# Varying a minibinder against an HTH merR-type domain

The target was an HTH merR-type domain-containing protein.

Target sequence: MLTLEKYYIDYVAEICNISKSRLRFYEKKEILKFIERDSNNKRLYSKDDIEMIKFIKCLSTLNMTLKEIKKNTNMLYEKKTDVKTILTLHLEVLNTKKASLTKQINILEKELKQI

Starting minibinder: NPLTENEIQLLKALRKDPDFRAYAARKWRLFLERKARHGDDDDITDADELINAFFEYQDKEKEQ

A model of the two together, with the target as the first chain:
């Protein structure tokens, strides 16, 4: 049932709050793959494609590079990973950075108290 | 090689929008920290990274 509805680019851009140029760019760079075309060669997006688009925007907001995002989406298409694994690994990276910054903040606060 | 439409829009934003320049500089610093600058990766160039940053910047403005 989920695979029955298809959406054109204008609708997808609106609901995902993403420009059509950004969507075409991701397809050209093979970050988005397997987008279907109708008989007039217009892009037809599935519900799964929309979820992938939302996920790509999430990763970009989390400051992943486009190269890292492409690696992750290709691994998702190849079923070599899943969304939970990608997010869990990135959370570990962020927690490590947080711990390092916390340590630096504590050192600085101690030094400021001695002045 | 002629500039793509996305590259043209990127250059216009870099020249005319100081808020985008600040945003792009921050994204670029994060990019360098990840060491994703190998030139043998022709699929995603440094320009592509900046084009994506510009798209993100524009889309964030729509979200207000």
């Amino acid at each position: 049932m989920l695979t029955l509805e298809k959406y054109y680019i204008d609708y997808v851009a609106e609901i995902c709050n993403i420009s059509k140029s950004r969507l075409r760019f991701y397809e050209k760079k093979e970050i988005l793959k397997f987008i279907e075309r109708d008989s007039n060669n217009k892009r037809l997006y599935s519900k799964d494609d929309i979820e992938m688009i939302k996920f790509i925007k999430c990763l970009s907001t989390l400051n992943m590079t486009l190269k890292e995002i492409k690696k992750n989406t290709n691994m998702l298409y190849e079923k070599k990973t899943d969304v939970k694994t990608i997010l869990t690994l990135h959370l570990e990276v962020l927690n490590t950075k947080k711990a390092s910054l916390t340590k630096q903040i504590n050192i600085l606060e101690k030094e400021l108290k001695q002045i | 090689n002629p500039l793509t439409e996305n590259e043209i829009q990127l250059l216009k934003a870099l020249r005319k929008d100081p808020d985008f320049r600040a945003y792009a500089a921050r994204k670029w610093r994060l990019f360098l920290e990840r060491k994703a600058r190998h030139g043998d990766d022709d699929d995603i160039t440094d320009a592509d990274e900046l084009i994506n940053a510009f798209f993100e910047y524009q889309d964030k403005e729509k979200e207000q």

All structures and changes in binding described here were predicted by computation, and none was measured.

## Binder helix 2 beside target N63 and T65

The first design, L30P/F31V, had far lower predicted affinity than the starting binder, which remained the parent (the best design so far). In that parent, L30 rested against target N63 and F31 against target T65. The variant could not be placed reliably on the target. Proline may have disrupted the helix, and valine has less reach than phenylalanine, but their effects cannot be separated.

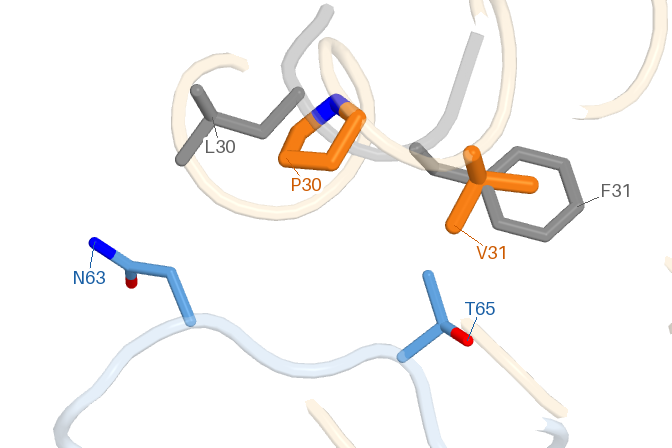
L30P/F31V is overlaid on the parent's pose near target N63 and T65, with old side chains gray, new ones orange and target residues blue. Throughout, dashed lines are the polar contacts of just the one model drawn; the text follows the consensus of the predictions, so the two can differ.

L30E was predicted to be neutral and was not kept. The glutamate only grazed target N63, while binder N52 lost its packing with target Y26 and its hydrogen bond to target S60. Leucine itself therefore seemed dispensable at position 30.

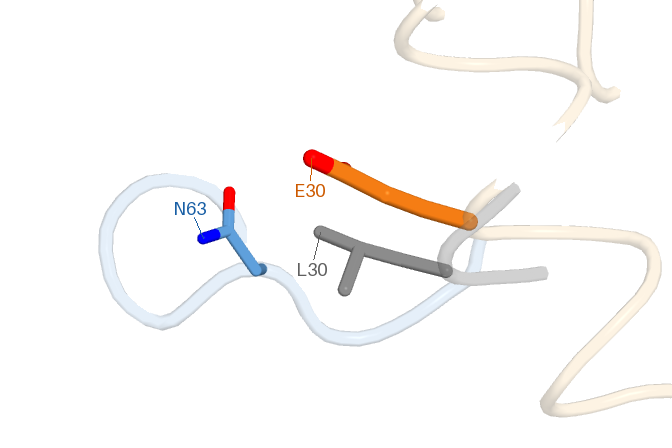
L30E is shown beside target N63.

## Polar residues on binder helix 3

D59T was expected to reduce affinity, so the parent stayed. The aspartate had touched target I18 and formed a salt bridge with target R22. No dependable pose emerged for the variant, but an uncharged threonine could not replace that charge pairing.

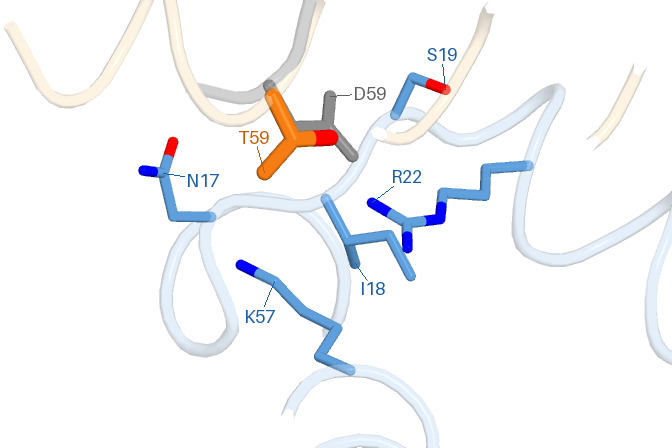
D59T is overlaid on the parent's pose near target I18, S19 and R22.

With N52F, predicted affinity was essentially unchanged, and asparagine was retained. Hydrogen bonds to target Y26 and S60 gave way to a ring nestled among target Y26, S60, L66 and I69. Binder E63 also lost its hydrogen bond to target N17. The added packing may have offset the missing polar interactions.

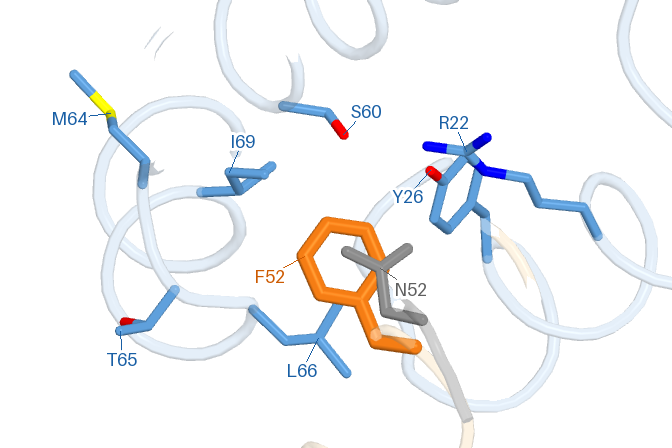
N52F is shown among target residues including Y26, S60, L66 and I69.

## The binder loop and its flanking helices

D43G was predicted to boost binding and became the parent. This loop aspartate had formed a salt bridge with target K70, whereas glycine just brushed target K29 and K70. Binder N52 also lost its packing with target Y26. These contacts do not explain the gain, though glycine may have let the loop adopt a less strained shape.

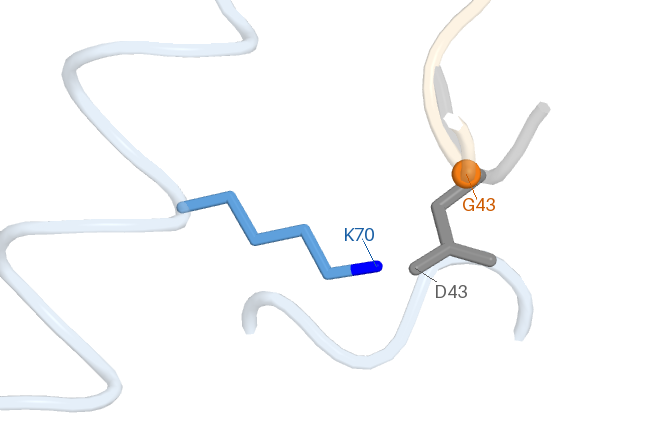
D43G is shown beside target K70.

Added to that parent, I44R/D48S was predicted to be strongly deleterious and was dropped. Binder I44 had sat among target K29, L66, K67 and K70, while binder D48 lay against target F25 and paired with the charge of K29. The variant's placement was uncertain. Arginine among lysines could be repulsive, and serine cannot form the salt bridge, so either mutation might have contributed.

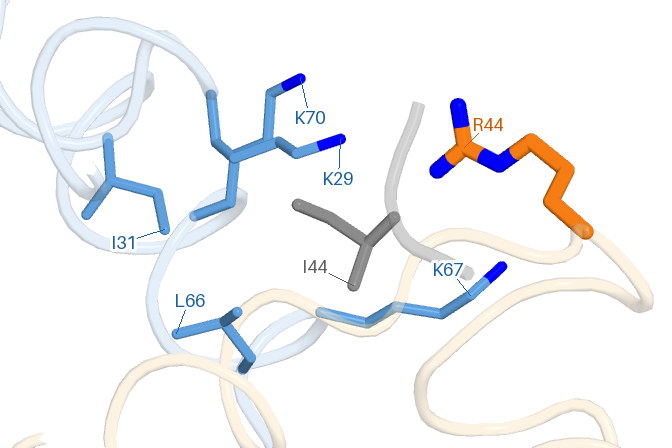
I44R is overlaid on the parent's pose near target K29, L66, K67 and K70.

Predicted affinity was higher with D40P, which was carried forward alongside D43G. Neither residue at position 40 made a lasting contact with the target. Nearby, however, binder H38 gained a hydrogen bond to target T65, and binder D42 a salt bridge with target K67. Proline restricts the backbone and may have held these neighbours in useful positions.

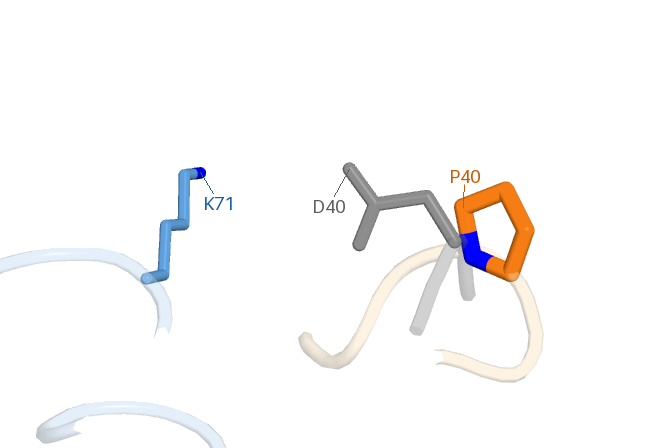
D40P is shown with target K71.

E33F/E56H was expected to reduce affinity sharply and went no further. On helix 2, phenylalanine gave up a salt bridge with target K97 and found no stable replacement. On helix 3, histidine still touched target S60 but lacked the glutamate's hydrogen bond. Other losses included binder L30's contact with target N63 and the hydrogen bonds from binder H38 and N52 to target T65 and S60, respectively. Neither mutation was tested alone.

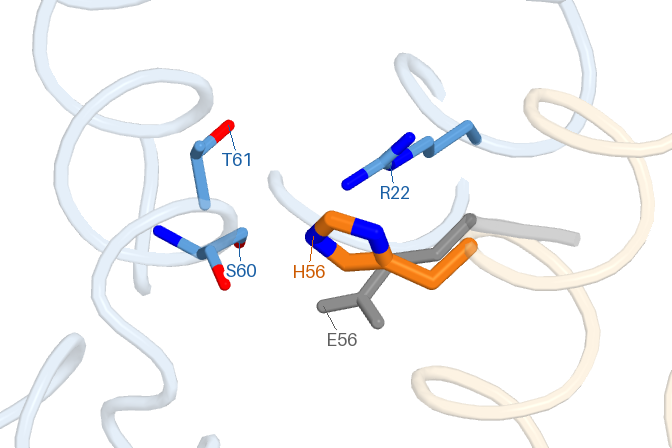
E56H is shown near target R22, S60 and T61.

H38E was predicted to diminish binding, leaving the parent in place. The histidine had hydrogen-bonded to target T65 and leaned against T65 and K67, but glutamate made no persistent contact. Binder D42 also traded its salt bridge with target K67 for simple packing. A negative charge near a lysine was apparently no substitute for the histidine's fit.

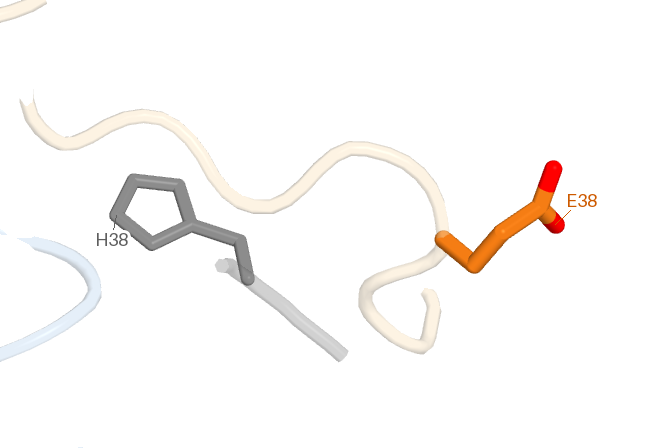
H38E is shown with the parent overlaid on the new pose and no target residue close enough to draw.

The pair F31Y/D42N was expected to enhance affinity and joined D40P/D43G in the parent. Tyrosine preserved the ring's contact with target T65. Asparagine replaced the salt bridge to target K67 with a hydrogen bond to that residue's backbone, settled against target K67 and K70, and kept its own backbone hydrogen bond to K70. Farther away, binder E63 lost its salt bridge with target K57. A snugger loop is a plausible explanation, although the credit cannot be assigned to either mutation.

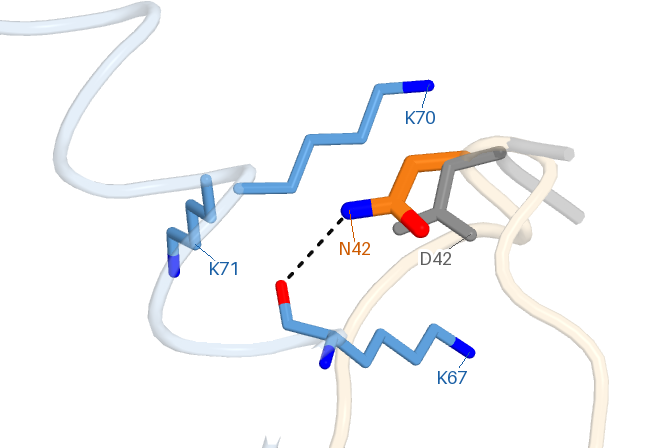
D42N is shown with target K67, K70 and K71.

## The target surface around R22, F25 and K29

D59N left predicted affinity far lower than that of the new parent and was discarded. The aspartate had hydrogen-bonded to the backbone of target S19 and formed the salt bridge with target R22. The variant gave no trustworthy pose. Asparagine is similar in size but uncharged, so this result, together with D59T, suggests that the negative charge mattered.

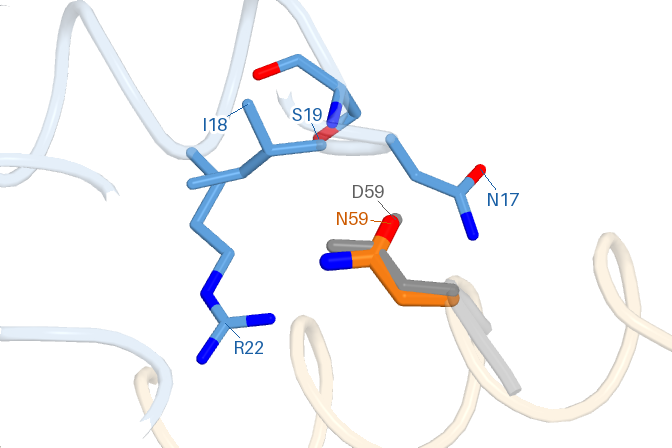
D59N is overlaid on the parent's pose near target N17, I18, S19 and R22.

I44D was predicted to diminish binding greatly and was not adopted. The isoleucine's contacts with target K29, L66, K67 and K70 disappeared, and the binder took a different pose in which the aspartate paired with target K28. Despite its lysines, the original site seems to favor a hydrophobic side chain, probably because their long carbon chains form a nonpolar surface with L66.

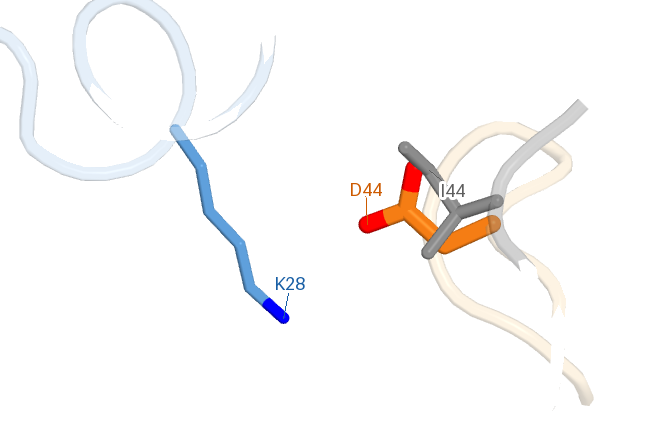
I44D is shown near target K28, with the parent overlaid on the new pose.

For I44D/D48M, predicted affinity was far below the parent's, and the parent stood. No bound arrangement could be assigned with confidence. Besides removing the isoleucine, this design replaced the aspartate beside target F25 with a methionine unable to form a salt bridge with target K29. Since I44D alone was already very damaging, the result says little about position 48.

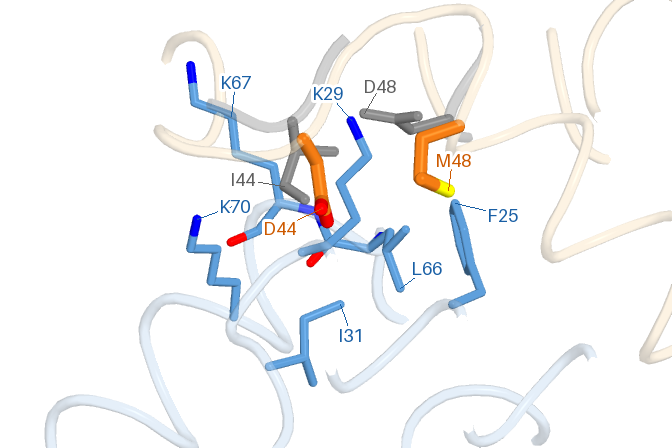
I44D/D48M is overlaid on the parent's pose near target F25, K29, L66, K67 and K70.

F55T was predicted to be highly deleterious and was set aside. The binder's phenylalanine had lain across target S21, R22 and F25, and the variant had no well-defined position on the target. A small polar threonine probably could not cover that surface, and it is also less suited to a helix.

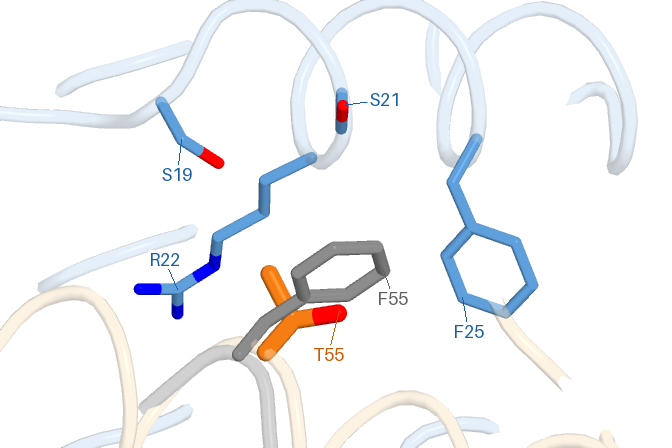
F55T is overlaid on the parent's pose near target S21, R22 and F25.

## The target stretch from N63 to K70

K27E was expected to reduce affinity substantially, so lysine stayed. Its hydrogen bond to target N63 vanished, and the glutamate had no consistent partner. Along the same binder helix, L30 lost contact with target N63, while E33 and R34 lost their salt bridges to target K97 and E68. A new backbone hydrogen bond from binder P40 to target K67 and a salt bridge from binder E56 to target R22 did not compensate. The lysine may have helped seat helix 2 as a whole.

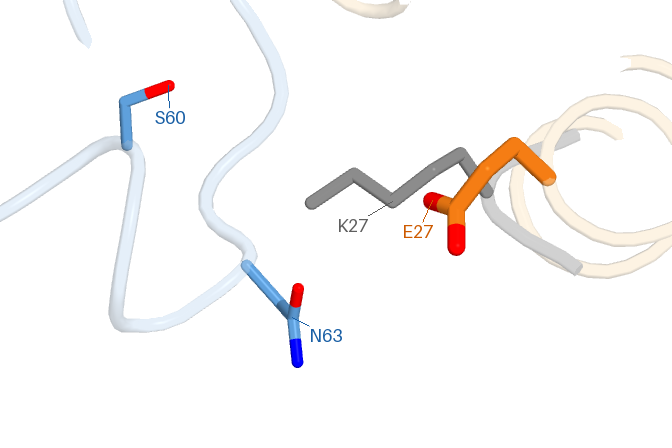
K27E is shown with target S60 and N63.

N42E/E49T had much lower predicted affinity and was not kept. At position 42, only the backbone hydrogen bond to target K70 survived. Binder E49 had rested against target T65 and L66 and hydrogen-bonded to the backbone of L66 and K67, whereas the shorter threonine scarcely reached L66.

Elsewhere, the links from binder E33, H38 and N52 to the target lost, respectively, a salt bridge with K97, packing with T65 and a hydrogen bond to S60. Binder R34 gained a hydrogen bond to the backbone of target N63 but approached the like charge of target K97. Losing hold of the target backbone at L66 and K67 could explain the outcome, with each mutation's share unknown.

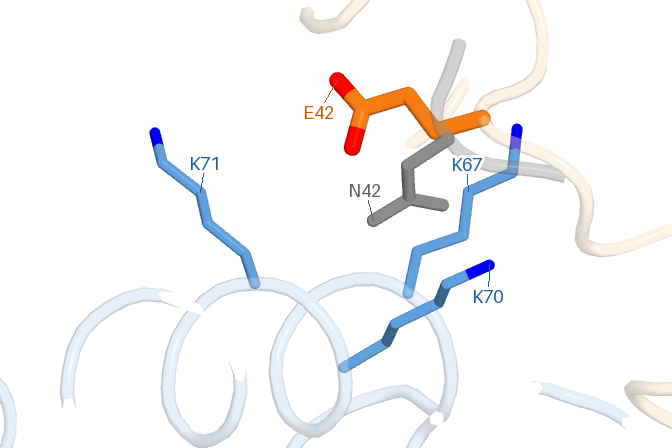
N42E is shown with target K67, K70 and K71.

## The whole interface

The best design carried F31Y/D40P/D42N/D43G. Its predicted affinity was far higher than the starting binder's, and its interface was modelled with confidence.

Final sequence: NPLTENEIQLLKALRKDPDFRAYAARKWRLYLERKARHGPDNGITDADELINAFFEYQDKEKEQ

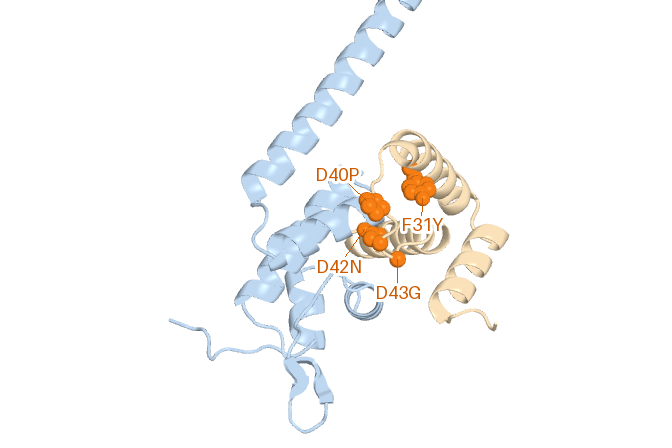
The final complex has the target in pale blue and the binder in pale orange, with side chains that differ from the start as orange spheres.

The predictions favor a binder with a hydrophobic side chain at position 44 beside target L66, a large aromatic one at 55 against target F25, and a negative charge at 59 facing target R22. Single mutations also support keeping binder K27 near target N63 and binder H38 near target T65. The binder's acidic E33, D48, E49 and E56 look worth preserving, though they were changed only in pairs. Positions 30 and 52 seem more tolerant, having accepted glutamate and phenylalanine, respectively.

In the binder loop, the predictions favor proline at 40 and glycine at 43, perhaps for their effects on backbone shape, along with asparagine at 42 when combined with tyrosine at 31 on helix 2. They argue against putting a charge at 44, shrinking 55, neutralizing 59 or placing glutamate at 27 or 38, and, less certainly, against proline within helix 2. Although this target surface is rich in lysine, predicted binding seemed to depend more on a well-fitted loop than on an acidic one.